The target is an HTH gntR-type domain-containing protein from Pseudomonadota: MSEPARPVYLKLRDMIAAAIMDGRYAEGAMLPSVRAFAAEQGANPLTVAKAYQQFQSDGLVAVQRGVGMYVTKGAADKLRTAERQAFLSGEWPEIKARMQRLRIDPAALLTQESA

The starting design is a helical minibinder of 89 residues: MSEEDKKEEAQILFELNKAYINGDDKELLKIAKKLLKWQYKMIGIEEDFEEFLELYSDEEIIKEAKIDFEKDPEFREAVREGIEIVLNQ

Predicted complex (target, then binder):
Amino acid sequence: MSEPARPVYLKLRDMIAAAIMDGRYAEGAMLPSVRAFAAEQGANPLTVAKAYQQFQSDGLVAVQRGVGMYVTKGAADKLRTAERQAFLSGEWPEIKARMQRLRIDPAALLTQESA
Amino acid sequence: MSEEDKKEEAQILFELNKAYINGDDKELLKIAKKLLKWQYKMIGIEEDFEEFLELYSDEEIIKEAKIDFEKDPEFREAVREGIEIVLNQ
Repeated sequence: MSEPARPVYLKLRDMIAAAIMDGRYAEGAMLPSVRAFAAEQGANPLTVAKAYQQFQSDGLVAVQRGVGMYVTKGAADKLRTAERQAFLSGEWPEIKARMQRLRIDPAALLTQESA
Repeated sequence: MSEEDKKEEAQILFELNKAYINGDDKELLKIAKKLLKWQYKMIGIEEDFEEFLELYSDEEIIKEAKIDFEKDPEFREAVREGIEIVLNQ
């Protein structure tokens, strides 16, 4: 028995968030329609709509009825702030604990050339 | 989202949670469709809902609703907030 797949809409949500933060969907720009995005990603329109609704609920996109959805002013900064906070509060403590167990000095790492 | 929209979501989530806890799959299906329609309304495509609904069987809708309760912490938080809103009126 294979493990159940995690919700696809979370993957789509992460993709849309990255596009907004990277400027591929600029503030004030229109998102693709639900149908267009679903076709582009090979995704079910119900799944796309669920992801879009979450962005609308969070104030990151706005609906103009009969026209579509657009990225709100400040959306990229809002997302970047939330993702920074999540990294610092969730991921960083685990990374830091592991570095301490391995006796890795973060300052030394930041001054080293990779490779 | 308006205060009216937030209250509508909260009522739907309250009823959905009650159906889930009671193991009432018939009611769960009914309220899950209400939630999906509400979501379509929020993104401005409510008129497309019936067409998109045809892409899922009733059994799939029930299954997805249960997965949301069991495997989506953000959904469970939304349910808790919705219950709080309903009970504090």

The site is mostly helical. It includes nonpolar target residues (V34, P45, L46, A49), polar ones (N44, Y52, Q53) and positively charged ones (R13, R35, K50), along with M69 on a strand and the N-terminal stretch from P4 to Y9. The binder meets it with helices 2 to 5 and their connecting loops.

All structures and outcomes here are computed predictions, not laboratory measurements. Each variant carries a replacement in the binder and is compared with the parent sequence, meaning the best design up to that point. The parent stays the same unless a replacement is said to be kept.

Binder D48, in helix 3, has no steady contact with the target. What does D48T do?

Prediction: The variant underperforms in silico, and its position on the target becomes uncertain. Direct contacts do not explain this, though the lost negative charge may matter with target R35 nearby.

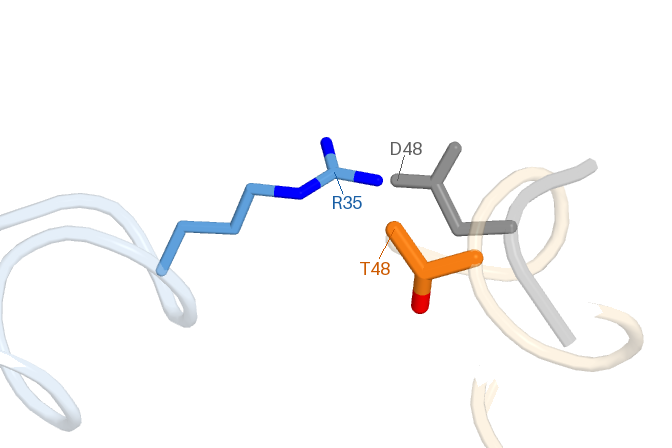
D48T near target R35, laid onto the parent's pose, with the old side chain in gray, the new one in orange and the target's residues in blue. These views use one predicted model apiece and draw its polar contacts as dashes; some don't hold up in repeat predictions, and the text doesn't count them.

How does D48H fare, with an imidazole ring replacing that same aspartate?

Prediction: Predicted binding is weaker, and no reliable complex emerges. Threonine and histidine differ in shape but both remove a carboxylate, which suggests that the charge is useful even without a steady partner.

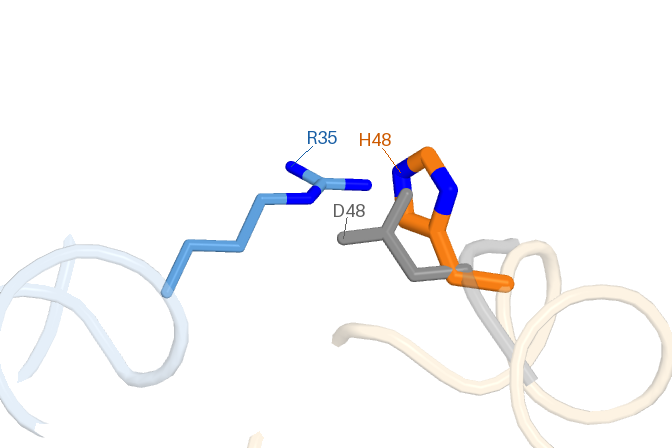
D48H shown with target R35.

Binder I43, in helix 2, nestles among target A49, Y52, Q53 and M69. What follows from I43M?

Prediction: This variant is expected to be a weaker binder, and it cannot be placed with confidence. Methionine is also hydrophobic, so the patch probably prefers the compact, branched shape of isoleucine to a longer, more flexible chain.

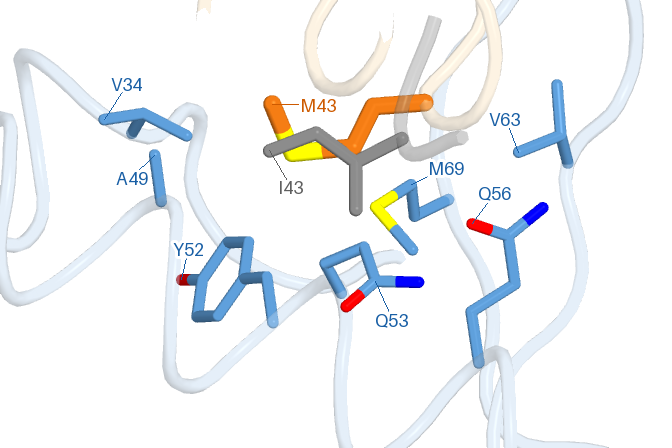
I43M with target V34, A49, Y52, Q53, Q56, V63 and M69.

Binder E51, in helix 3, forms a salt bridge with target R35. What is the effect of E51R?

Prediction: It underperforms the parent sequence in silico, leaving the binding mode unresolved. The likely reason is that an attraction gives way to repulsion between arginines.

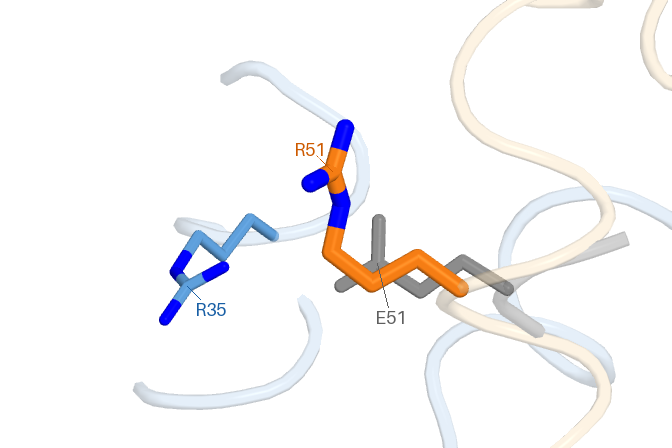
E51R shown with target R35.

Binder K71, in helix 4, rests against target P4. How does K71N compare?

Prediction: Predicted binding is stronger, and K71N is kept. The asparagine trades the P4 contact for a hydrogen bond to the backbone of target A5. A short amide plausibly suits this loop, where backbone groups are not tied up in a helix.

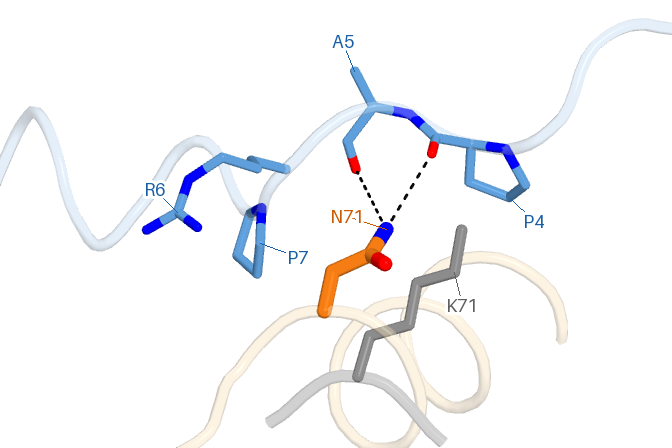
K71N beside target P4, A5, R6 and P7.

In the new parent sequence, binder Q39 in helix 2 lies against target K50 and Q53. What happens with Q39Y?

Prediction: The variant is expected to be a much weaker binder. No dependable arrangement on the target is found, perhaps because a rigid ring cannot fit where the slimmer glutamine does.

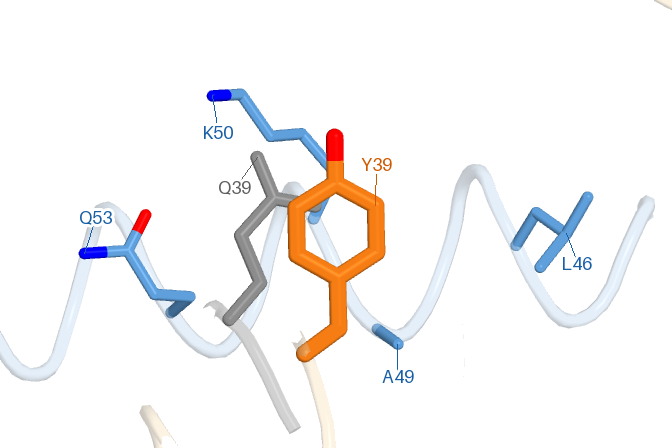
Q39Y with target L46, A49, K50 and Q53.

Binder D68, in helix 4, makes a salt bridge with target K50. What does D68M do?

Prediction: It underperforms by a wide margin in silico, and the modelled complex is unreliable. Uncharged methionine cannot form the salt bridge, which may help hold helix 4 in place on the target.

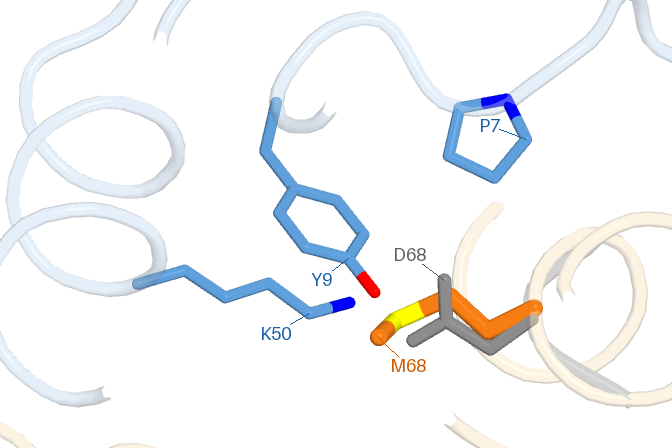
D68M laid onto the parent's pose, with target P7, Y9 and K50.

Binder L36, in helix 2, makes no consistent contact with the target. How does L36H fare?

Prediction: This variant outperforms in silico, so L36H joins K71N in the parent sequence. The histidine touches target L46, and binder Y40 gains a hydrogen bond to the backbone of target P45. The flat ring may cover L46 while helping helix 2 settle against the site.

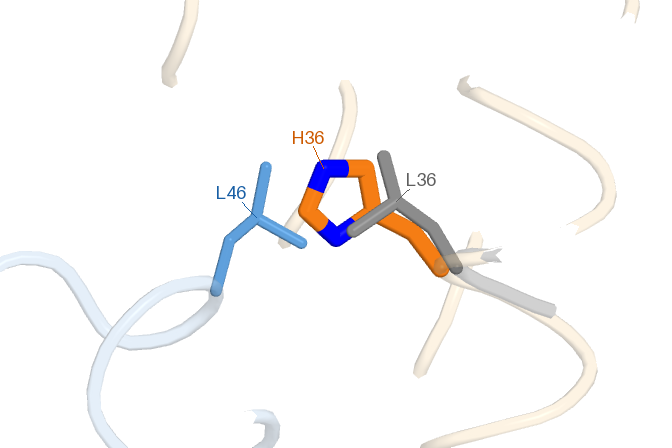
L36H shown with target L46.

Binder I43 still sits among target A49, Y52, Q53 and M69. What is the effect of I43W?

Prediction: Predicted binding is far weaker, with no trustworthy placement of the binder. Taken with I43M, this suggests a snug space that accepts a different shape poorly and a bulky indole even less.

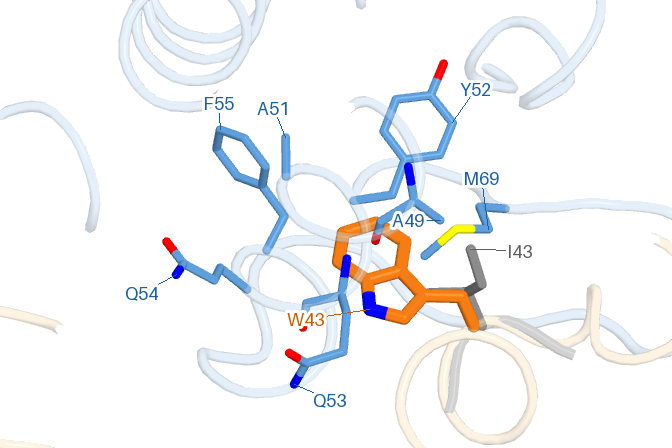
I43W laid onto the parent's pose, with target residues including A49, Y52, Q53 and M69.

Binder D68 pairs with target K50. What follows from D68E, which lengthens the acid by a methylene group?

Prediction: The variant is expected to be a weaker binder. Glutamate retains the salt bridge, so the contacts alone do not account for the drop. Since methionine costs more than glutamate, a reasonable inference is that charge matters most here and that the shorter reach of aspartate also helps.

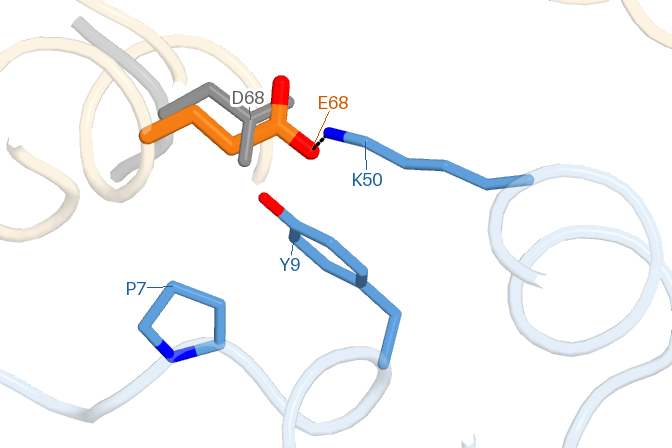
D68E with target P7, Y9 and K50.

Binder Y56, in the loop after helix 3, hydrogen bonds to target N44 and lies across N44, P45 and L46. How does Y56V compare?

Prediction: Predicted binding is far stronger, and Y56V is carried forward. Valine still touches target N44 and L46 but gives up the hydrogen bond and the P45 contact, while binder I61 now reaches L46. The smaller side chain probably lets the binder close more tightly around that leucine, outweighing what is lost.

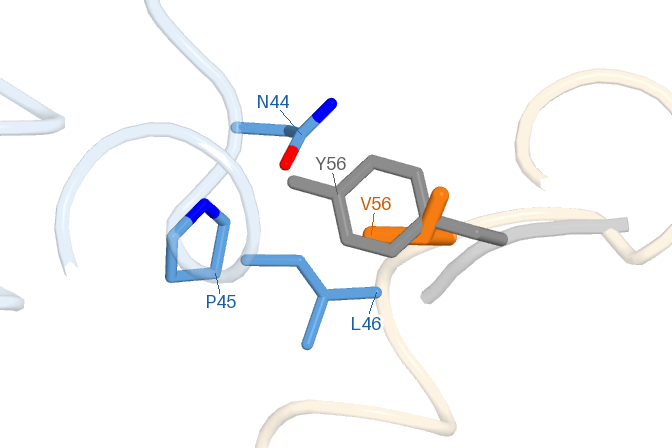
Y56V beside target N44, P45 and L46.

Binder D72, in the loop after helix 4, touches target P7 and Y9 and hydrogen bonds to Y9. What happens with D72L?

Prediction: The variant performs about the same in silico and is not kept. Leucine lies against target Y9 and L10, and binder N71 picks up target P7. New nonpolar contact may roughly repay the lost hydrogen bond.

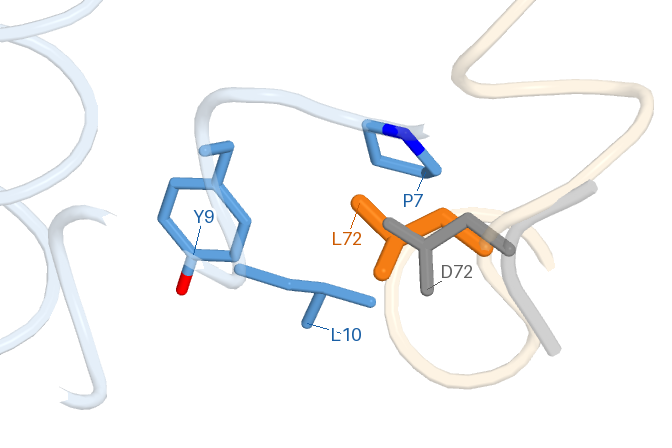
D72L with target P7, Y9 and L10.

Binder F52, in helix 3, leans on target R35 and P45. What does F52D do?

Prediction: It is expected to be a stronger binder, and F52D enters the parent sequence. The aspartate keeps the P45 contact and forms a salt bridge with target R35. Binder D48 now also meets R35 in a salt bridge. This arginine appears to favor a cluster of acids, which agrees with the earlier results at binder positions 48 and 51.

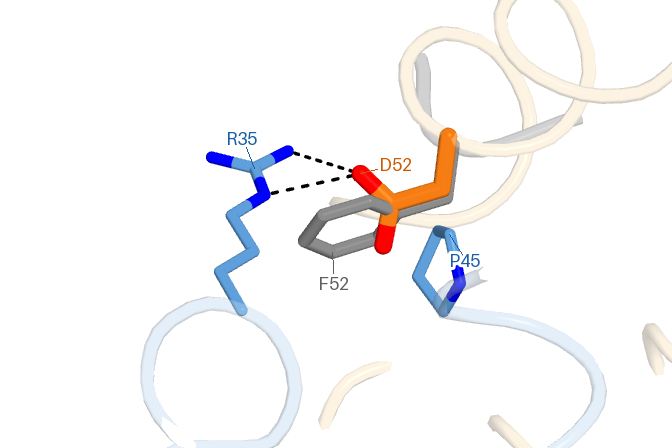
F52D with target R35 and P45.

Binder E74, in helix 5, forms a salt bridge with target R13. How does E74K fare?

Prediction: Predicted binding is essentially unchanged, so E74 stays. The lysine puts a positive charge close to R13, and elsewhere binder L55 gains contact with target P45. The contacts do not explain this tolerance, although water may screen the charges.

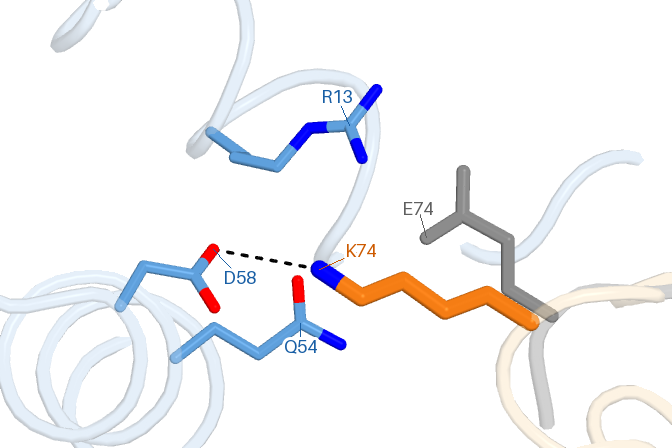
E74K with target R13, Q54 and D58.

Binder K6, in helix 1, has no lasting contact with the target. What is the effect of K6E?

Prediction: The variant is about level with the parent sequence in silico. Glutamate finds no steady partner either, so the position is probably too far from the site for its charge to matter.

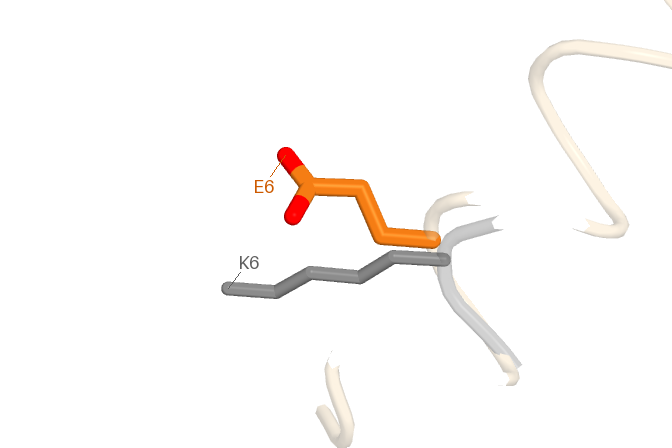
K6E, with no target residue close enough to be drawn.

Binder Y40, in helix 2, hydrogen bonds to the backbone of target P45 and rests on target L46 and A49. What follows from Y40H?

Prediction: It is expected to bind about as well, and Y40 remains. Histidine holds only the L46 contact, while binder L55 settles against target P45. A ring over L46 may be the main need here, or the L55 contact may offset the losses.

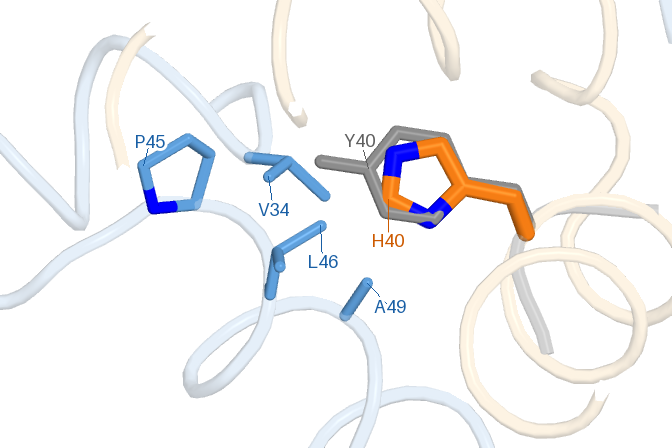
Y40H with target V34, P45, L46 and A49.

Binder L55, in helix 3, only grazes target P45 in the parent sequence. How does L55F compare?

Prediction: There is little difference in silico. The phenylalanine makes no steady contact with the target, and losing so marginal a touch presumably costs little.

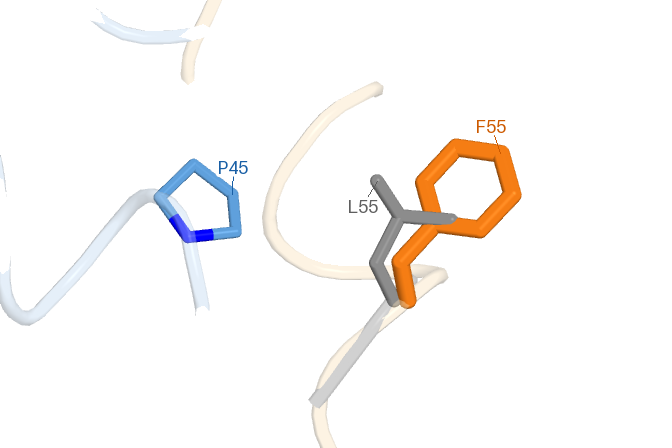
L55F shown with target P45.

Binder E60, in helix 4, hydrogen bonds to target N44. What happens with E60K?

Prediction: Predicted binding stays about the same. Lysine merely brushes N44, and binder L55 gains contact with target P45. The hydrogen bond seems either to contribute little or to be easily compensated.

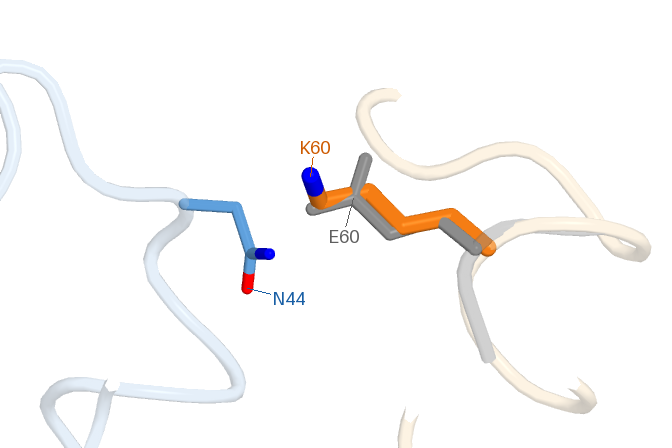
E60K shown with target N44.

Binder H36, in helix 2, sits against target L46. What does H36Y do?

Prediction: The variant roughly matches the parent sequence in silico, so H36 stays. Tyrosine touches target L46 and K50, and binder L55 meets target P45, but binder E64 loses its hydrogen bond to target T47. These changes may cancel, and either ring seems able to cover L46.

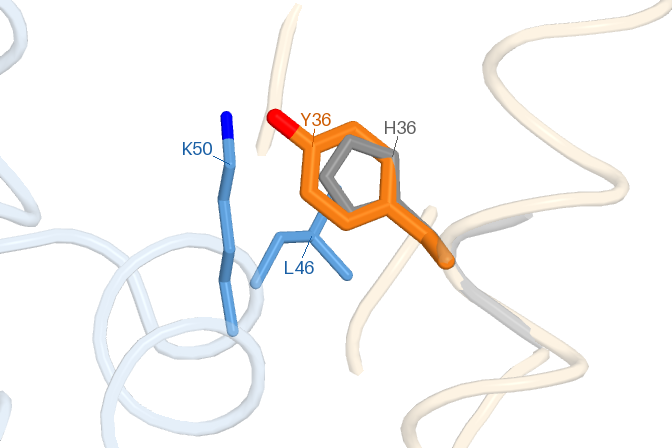
H36Y with target L46 and K50.

The best design overall is L36H+F52D+Y56V+K71N. It has a confidently modelled interface and is expected to be a far stronger binder than the starting design: MSEEDKKEEAQILFELNKAYINGDDKELLKIAKKLHKWQYKMIGIEEDFEEDLELVSDEEIIKEAKIDFENDPEFREAVREGIEIVLNQ

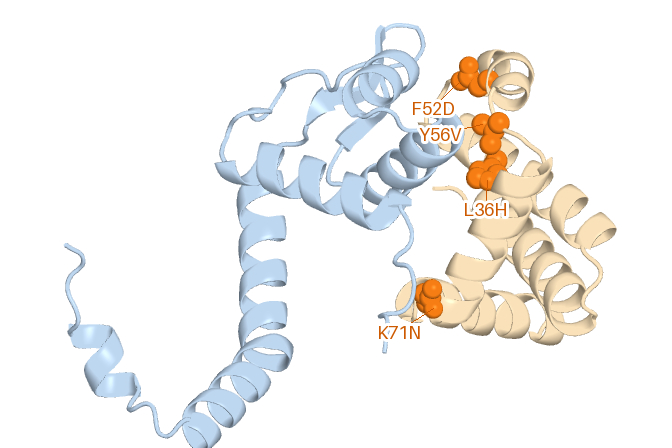
The whole final complex, with the target in pale blue, the binder in pale orange and the side chains that differ from the start as orange spheres.

The predictions favor a binder that fits closely around target L46. That means a ring at binder position 36 (histidine or tyrosine), another at 40 (tyrosine or histidine) and a compact valine at 56, with binder F49 and I61 completing the nonpolar surroundings. Nearby, they favor isoleucine at binder position 43 against target A49, Y52, Q53 and M69, and glutamine over tyrosine at 39. Large aromatic side chains are best avoided at 39, 43 and 56, as is methionine at 43.

Around this core, the predictions favor acids at binder positions 48, 51 and 52 facing target R35, a short aspartate at 68 facing target K50, and asparagine at 71 for the backbone of target A5. Removing the negative charge at 48, 51 or 68, or lengthening the acid at 68, weakens predicted binding. Binder positions 6, 55, 60, 72 and 74 each tolerate the one replacement tried, so a modelled salt bridge or hydrogen bond is not always essential. The features to preserve are the close fit around target L46 and A49 and the acids facing target R35 and K50.